User: The target is human ferredoxin-fold anticodon-binding domain-containing protein 1 (FDXACB1).

Target sequence: LYPPCYVHDVSFWIDQKKGFDELEFHTVARAVSQDTIISIQFLSRFQHPKTQQVSLCYRLTYQTCDKALTQQQVASMQSQFRKEIQQHLYVIPR

Starting nanobody: QVQLQESGGGLVQPGGSLRLSCAASGFTFSSYAMYWVRQAPEKGLEWVSTISSSGSTIYYKDSVKGRFTVSRDNAKNTLYLQMNSLKPEDAAQYYCARDTYVYIVEGSVRTATWTFQYRGQGTQVTVSS

Co-folded model of the target and the binder:
């Protein structure tokens, strides 16, 4: 039997002047989750027709093969990840 | 071809310090985030630290935070790890690594999966009284 996996989405408005650094996004995800995020899926890009603001949405899958993650641990990692991308990638959570 | 060469390991007493270096060649070093990972006997690879390509974003594993400092010199193509207040649990083979990930595409959805396929042969850190 495989360990349970947990899936969480994150969406955010990006700073178009600074751009969005997807490599840095993956780096932050690995660091905050202590390497328990096993996949990151790009889901959508939305550009607001009047303001031209751009939001991105990603799906994160958490799982380990050698120890059980709890829903509480994953929720904590997801919460910290949202804070870290705000600080380092200059995004505004949705 | 990507080459990474770690150095600076050795034997140190608990509480001591070591500075590891990683010389990089065969790629544009300043364009890549770099990682320190370690492997103790009978354990898998353990992430230790990440530094962004410019050096402006730095992350540490919680157990080394405050004791280890990662840095890079992009002009010299060199990555460093200053390890202070070393503990027996820090004893391991240390590798510098260039992260890479692979996109798997299924229809309109793409998925990125990590790999640490580019790493050197490592340098041994031993902590004993």
């Amino acid at each position: 039997l495989y360990p349970p996996c947990y899936v969480h989405d994150v969406s955010f408005w990006i700073d178009q002047k600074k751009g969005f650094d997807e490599l840095e996004f993956h780096t932050v995800a690995r660091a905050v989750s202590q390497d328990t995020i096993i996949s990151i899926q790009f889901l959508s890009r939305f550009q607001h027709p009047k303001t031209q603001q751009v939001s991105l949405c990603y799906r994160l899958t958490y799982q380990t093969c050698d120890k059980a993650l709890t829903q509480q641990q994953v929720a904590s990692m997801q919460s910290q990840f949202r804070k870290e991308i705000q600080q380092h990638l200059y995004v505004i959570p949705r | 071809q990507v080459q990474l060469q770690e150095s600076g390991g050795g034997l140190v007493q608990p509480g001591g310090s070591l500075r590891l270096s990683c010389a990089a060649s065969g790629f544009t070093f300043s364009s890549y985030a770099m990682y320190w990972v370690r492997q103790a006997p009978e354990k898998g690879l353990e992430w230790v630290s990440t530094i962004s390509s410019s050096g402006s974003t730095i992350y540490y594993k919680d157990s080394v935070k405050g004791r280890f400092t990662v840095s890079r010199d992009n002009a010299k193509n060199t990555l460093y790890l200053q390890m202070n207040s070393l503990k027996p649990e820090d004893a391991a083979q240390y590798y510098c690594a260039r992260d890479t990930y692979v996109y798997i595409v299924e229809g309109s959805v793409r998925t990125a999966t990590w790999t640490f396929q580019y790493r050197g042969q490592g340098t041994q850190v031993t902590v004993s009284s």

Model: All structures and outcomes here are computed predictions, with no lab measurement behind them.

User: Numbering sequentially along each chain, what do V102T, I104T and T115Y in the binder's CDR3 do?

Model: They are predicted to make no difference, leaving an equally poor design. Neither version has a reliable placement on the target, so there are no contacts to compare. The starting nanobody remains the parent.

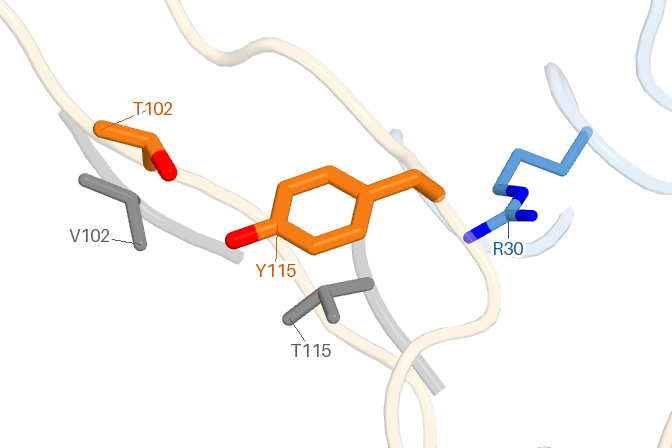
T115Y and V102T are shown with target Arg30, with old side chains in gray, new ones in orange and target residues in blue. Throughout, dashed lines are the polar contacts of just the one model drawn; the discussion ignores those that don't recur across predictions.

User: What about Y59E in CDR2, with T111I and W114Q in CDR3?

Model: The prediction is again neutral, as poor as the parent. The binder still has no settled position, so this says little about the individual side chains, and none is kept.

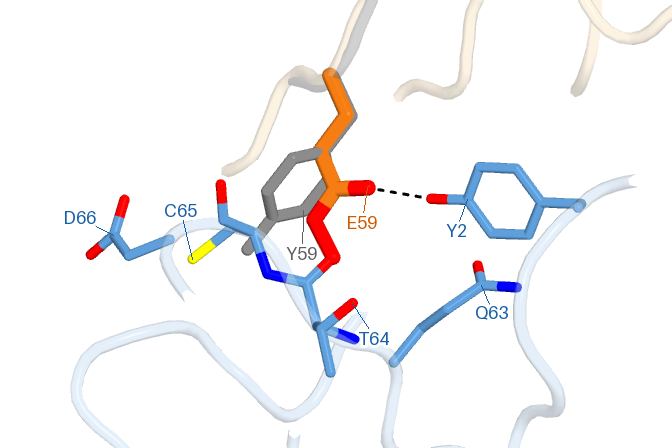
Y59E is shown near target Tyr2, Gln63, Thr64, Cys65 and Asp66, with the old binder laid onto the new pose.

User: And V102T, I104T and V105Y, all in CDR3?

Model: This combination is predicted to be highly advantageous and becomes the parent. The binder now takes a defined position, yet none of the new residues touches the target consistently, so their contacts don't explain the gain. Both threonines appeared earlier without benefit, which hints at binder Tyr105, perhaps through the loop's shape, but that earlier design also carried T115Y.

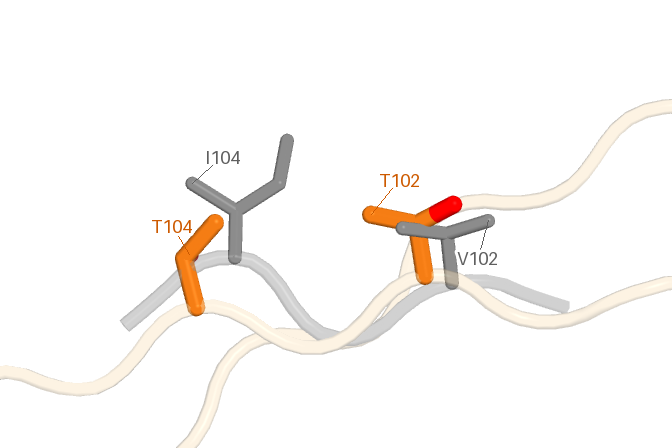
V102T and I104T are shown, with no target residue close enough to draw.

User: How do S52N and S54G in CDR2 fare with T115S in CDR3?

Model: They are predicted to be tolerated, with no real change, and the parent stays. Binder Ser52 only grazes target Glu24, whereas the longer Asn52 forms a hydrogen bond to it. Binder positions 54 and 115 make no lasting contact before or after.

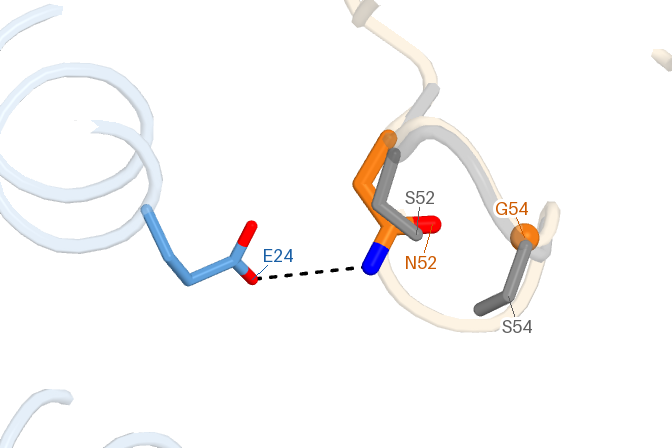
S52N and S54G are shown with target Glu24.

User: What does T50R do in CDR2?

Model: It is predicted to be severely damaging and is dropped. Binder Thr50 lightly touches Thr27 on a target helix, and with arginine the binder loses its defined placement. A long, charged side chain probably fits poorly against this helix, which also carries the positive Arg30.

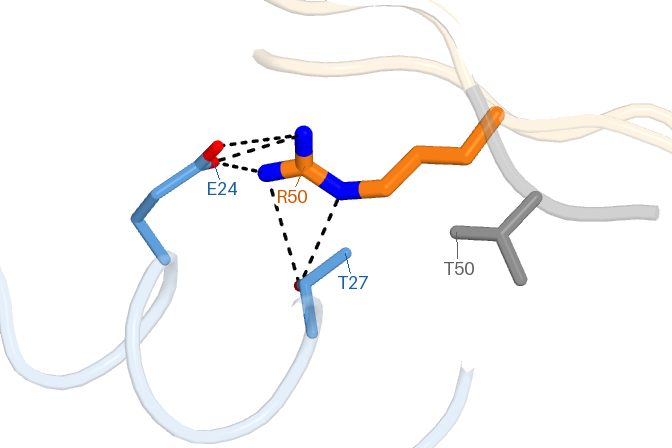
T50R is shown with target Glu24 and Thr27.

User: What about Y103H in CDR3?

Model: The prediction is strongly damaging, so the parent keeps tyrosine. Binder Tyr103 rests against target His26 on the same helix, while the histidine design has no reliable placement. The smaller, more polar ring may offer too little packing surface.

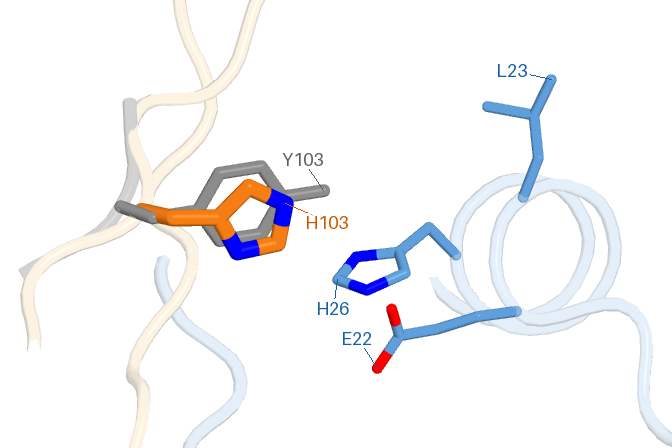
Y103H is shown with target Glu22, Leu23 and His26.

User: And T50L?

Model: Leucine is predicted to be tolerated, without a gain, and isn't kept. Where binder Thr50 brushes target Thr27, Leu50 packs against Thr27, Arg30 and Ala31. Binder Tyr35, Trp47 and Ser52 gain hydrogen bonds to target Arg30, Gln34 and Glu24, respectively. However, binder Trp47 loses its packing with target Ala31 and Asp35, as does binder Tyr59 with target Val32. These shifts may cancel out. Since leucine fits, arginine's problem is more likely charge or length than simply being larger than threonine.

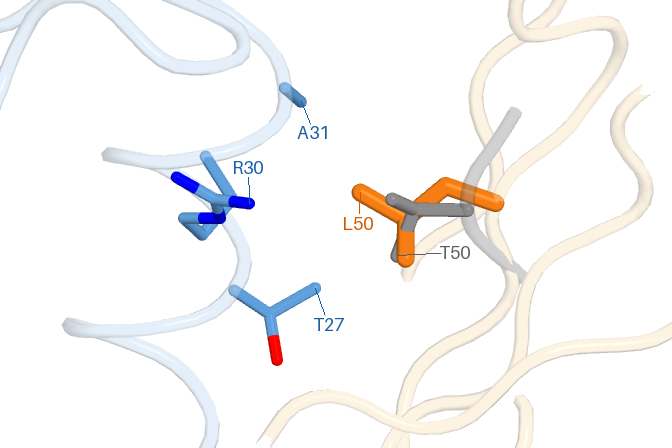
T50L is shown with target Thr27, Arg30 and Ala31.

User: What happens with Y103W?

Model: This substitution is predicted to be advantageous and enters the parent. Binder Trp103 lies against target His26, as tyrosine does. Elsewhere, binder Ser52 and Ser54 gain hydrogen bonds to target Glu24, and Ser52 packs against target Thr27, while binder Trp47 loses packing with target Ala31, Gln34 and Asp35. The broader ring may cover the histidine better and shift how the binder sits.

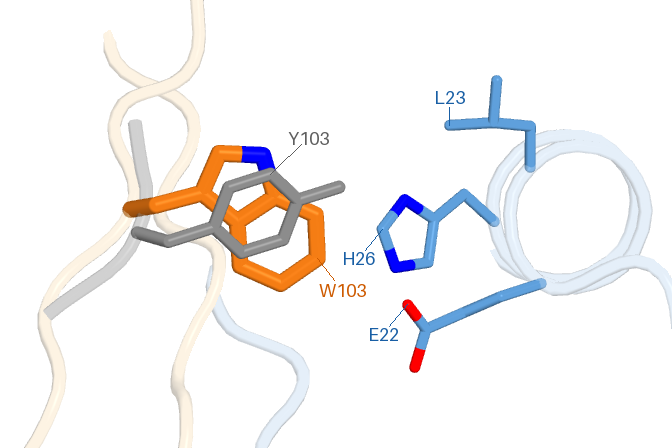
Y103W is shown with target Glu22, Leu23 and His26.

User: What about W103Y together with T115G?

Model: The pair is predicted to be probably damaging, and the parent stands. Either ring at binder position 103 meets target His26, and neither residue at binder position 115 holds a contact. A smaller ring or a more flexible loop could be responsible, but the contacts don't settle it.

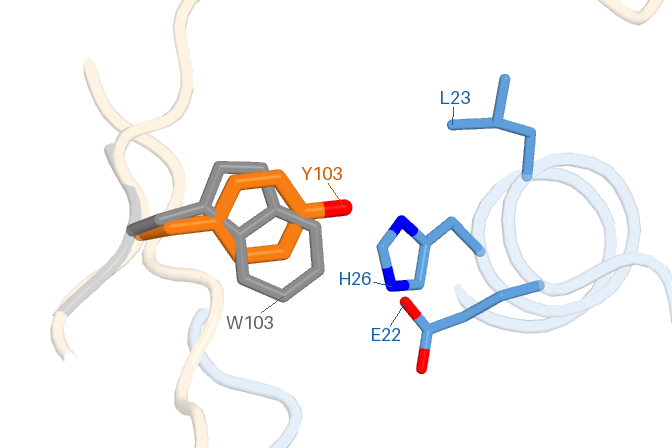
W103Y is shown with target Glu22, Leu23 and His26.

User: How does S52K in CDR2 fare with S108L and W114F in CDR3?

Model: They are predicted to be very damaging and are discarded. In the parent, binder Ser52 bonds to target Glu24 and packs against Thr27, while binder Ser108 skims target Phe42. Binder Trp114 nestles against target His26, Arg30, Ser39 and Ile40, and its backbone hydrogen-bonds to that of Ile38. The new design has no dependable placement. Shrinking a tryptophan that spans helix and strand is a plausible cause, but the other substitutions could also be to blame.

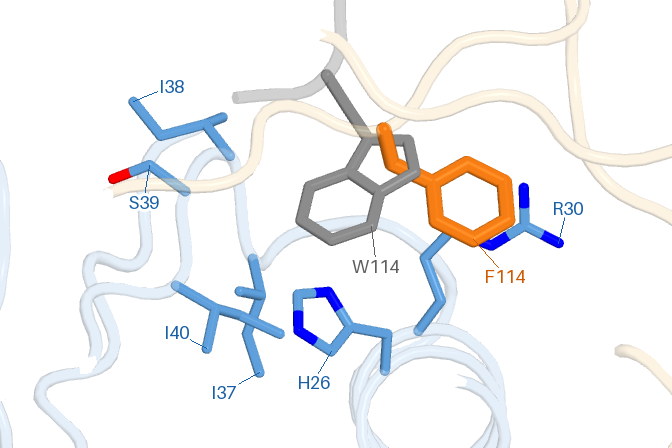
W114F is shown with target His26, Arg30, Ile37, Ile38, Ser39 and Ile40.

User: And S54R, W103Y and T115S?

Model: A slightly damaging effect is predicted, so the parent is unchanged. Binder Arg54 loses the serine's hydrogen bond to target Glu24 and finds no other partner. Binder Tyr103 still meets target His26, and binder Ser115 has no stable contact. Binder Tyr35 and Trp47 gain contacts with target Arg30 and Ala31, but binder Ala33 and Ser52 stop packing against target Thr27, and Ser52 loses its bond to Glu24. The cost can't be assigned to one substitution.

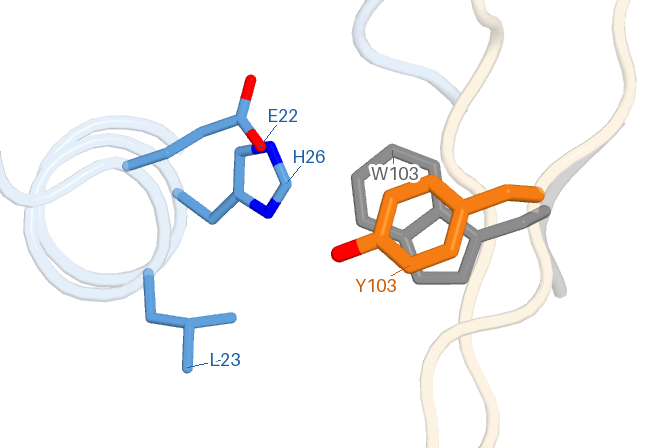
W103Y is shown with target Glu22, Leu23 and His26.

User: What do T100V, W103Y, T115S and F116Y do in CDR3?

Model: Together they are predicted to be advantageous, and all four pass into the parent. Binder Phe116 has no regular partner, whereas Tyr116, with its added hydroxyl, hydrogen-bonds to Asp35 in a target loop. Binder Tyr103 only brushes target Leu23 and His26, and binder positions 100 and 115 remain without steady contacts. As in the previous design, contact shifts from target Glu24 and Thr27 toward Arg30 and Ala31. The new hydrogen bond may help, but F116Y isn't isolated.

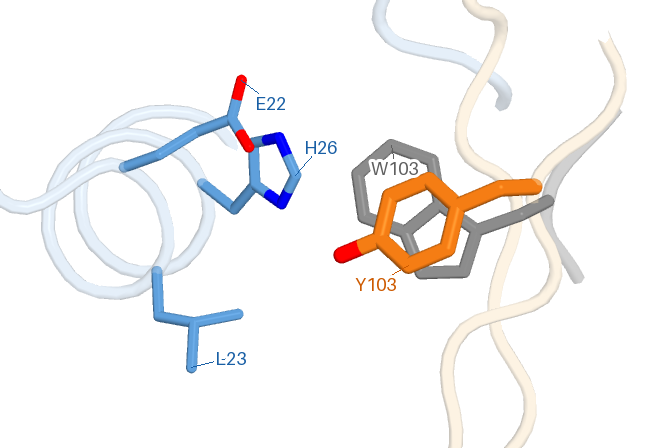
W103Y is shown with target Glu22, Leu23 and His26.

User: What about S53R in CDR2, K61A in the framework and V100I in CDR3?

Model: These are predicted to be tolerated, about level with the parent, and aren't carried forward. Unlike the unengaged Ser53, binder Arg53 forms a salt bridge with target Asp21. Binder position 61 grazes target Gln34 either way, and binder Ile100, like valine, holds no contact. Binder Asp62 loses its hydrogen bond to Gln34, possibly offsetting the salt bridge.

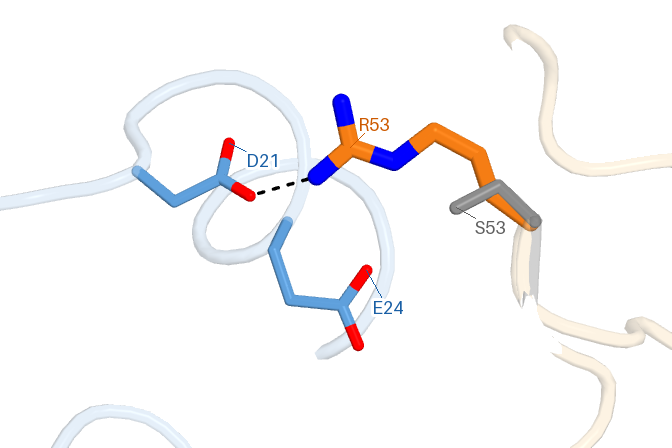
S53R is shown with target Asp21 and Glu24.

User: And S53K, S54G and T57I in CDR2?

Model: They are predicted to be tolerated without benefit, so the parent stays. Binder Lys53 gains a salt bridge with target Asp21 and lies against Glu24, while binder position 54 stays unengaged. Binder Ile57 gives up threonine's hydrogen bond to target His88, keeps the packing there and reaches Val28. Binder Ala33 gains contact with target Thr27, and binder Asp99 and Tyr116 with target Arg30, but binder Asp62 again loses its bond to target Gln34.

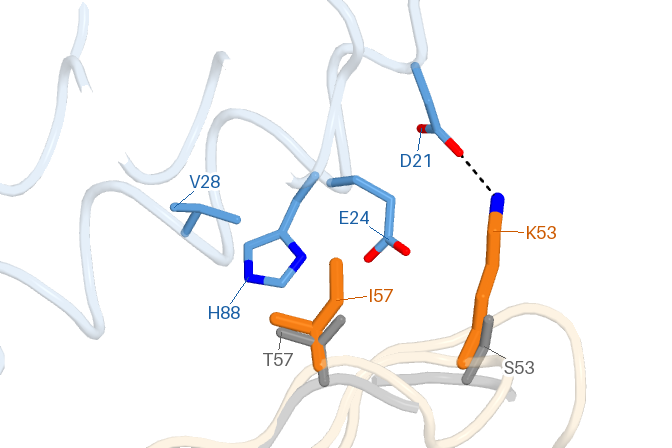
T57I and S53K are shown with target Asp21, Glu24, Val28 and His88.

User: How do S52N and S53R fare together?

Model: The predicted effect is neutral, and the pair isn't adopted. Binder Asn52 turns a glancing contact with target Glu24 into a hydrogen bond, binder Arg53 gains the salt bridge with target Asp21, and binder Tyr116 adds a bond to target Arg30. These polar contacts may do little more than replace bonds to water.

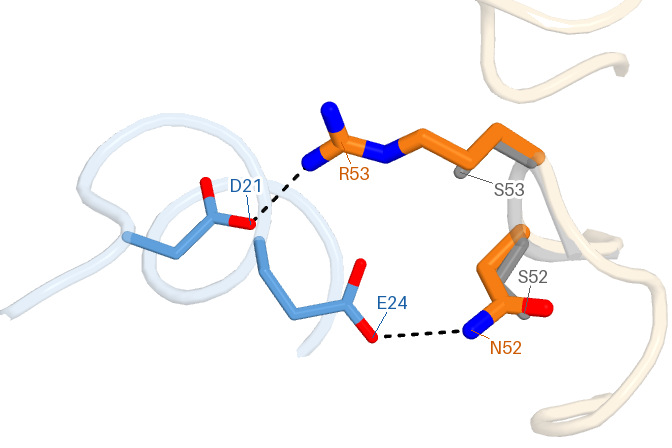
S52N and S53R are shown with target Asp21 and Glu24.

User: What does I58T do in CDR2?

Model: It is predicted to be tolerated, with little change, and the parent keeps isoleucine. Neither side chain engages the target consistently. Binder Tyr116 switches its hydrogen bond from target Asp35 to Arg30, and binder Tyr59 loses its bond to target Glu84, suggesting that neither original bond is indispensable.

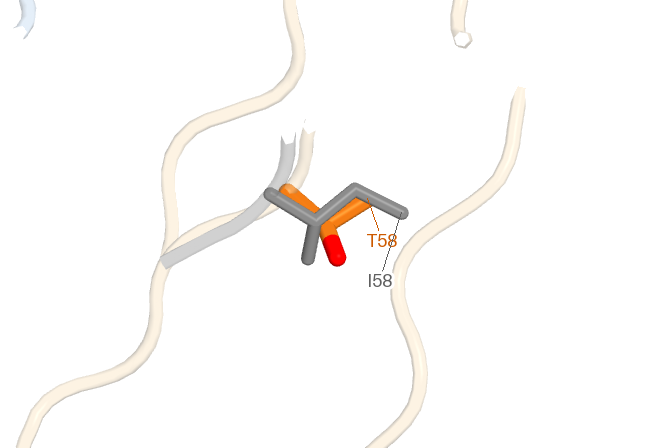
I58T is shown, with no target residue close enough to draw.

User: What about S53R with T57I?

Model: The pair is predicted to be slightly advantageous and becomes the parent. Where serine has no partner, binder Arg53 forms a salt bridge with target Asp21 and rests against Glu24. Binder Ile57 keeps threonine's packing with target His88 but not its hydrogen bond. A positive charge suits that acidic patch, yet each substitution also appears in neutral designs, so neither earns the credit alone.

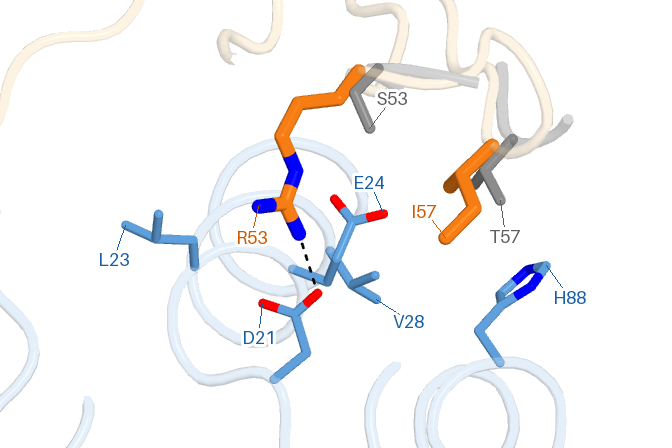
T57I and S53R are shown with target Asp21, Leu23, Glu24, Val28 and His88.

User: Which design is best overall?

Model: That last parent, which is predicted to be far better than the start. It carries S53R, T57I, T100V, V102T, I104T, V105Y, T115S and F116Y, and its interface is modelled with confidence.

Final sequence: QVQLQESGGGLVQPGGSLRLSCAASGFTFSSYAMYWVRQAPEKGLEWVSTISRSGSIIYYKDSVKGRFTVSRDNAKNTLYLQMNSLKPEDAAQYYCARDVYTYTYEGSVRTATWSYQYRGQGTQVTVSS

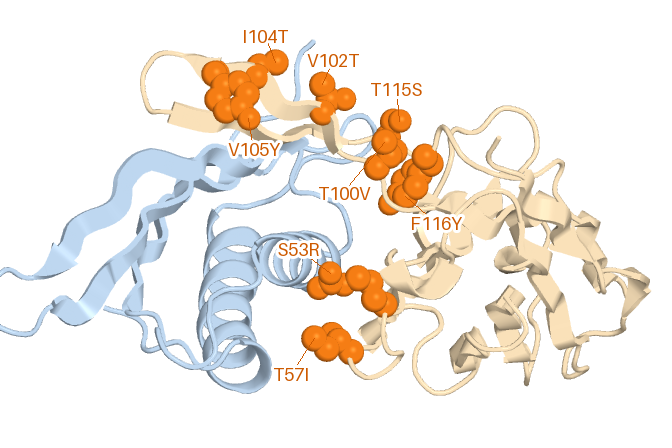
The whole final complex is shown with the target in pale blue, the binder in pale orange and side chains that differ from the start as orange spheres.

User: What does this target want from a binder?

Model: The predictions favor aromatic side chains along the target helix bearing His26 and Arg30. Binder Tyr35 and Tyr101 pack and hydrogen-bond with Arg30, while binder Asp99 pairs with its charge. Binder position 103 suits tyrosine or tryptophan against His26, and binder Tyr59 covers target Val28, Ala31, Val32 and Glu84. Framework residues Trp47, Tyr60 and Asp62 hold target Gln34.

Along the target's strand, binder Arg110 and Ala112 pair backbones with target Phe42 and Ile40, and Arg110 also forms a salt bridge with target Glu22. Binder Trp114 spans strand and helix. At the edges, the favored design has binder Arg53 by target Asp21, binder Ile57 by target His88 and binder Tyr116 by target Asp35. It also retains binder Thr102, Thr104 and Tyr105, which together bring the large gain without steady contacts of their own.

The predictions disfavor arginine at binder position 50, histidine at 103, and the combination of S52K, S108L and W114F. They also suggest that an added hydrogen bond or salt bridge is often not enough to improve a design.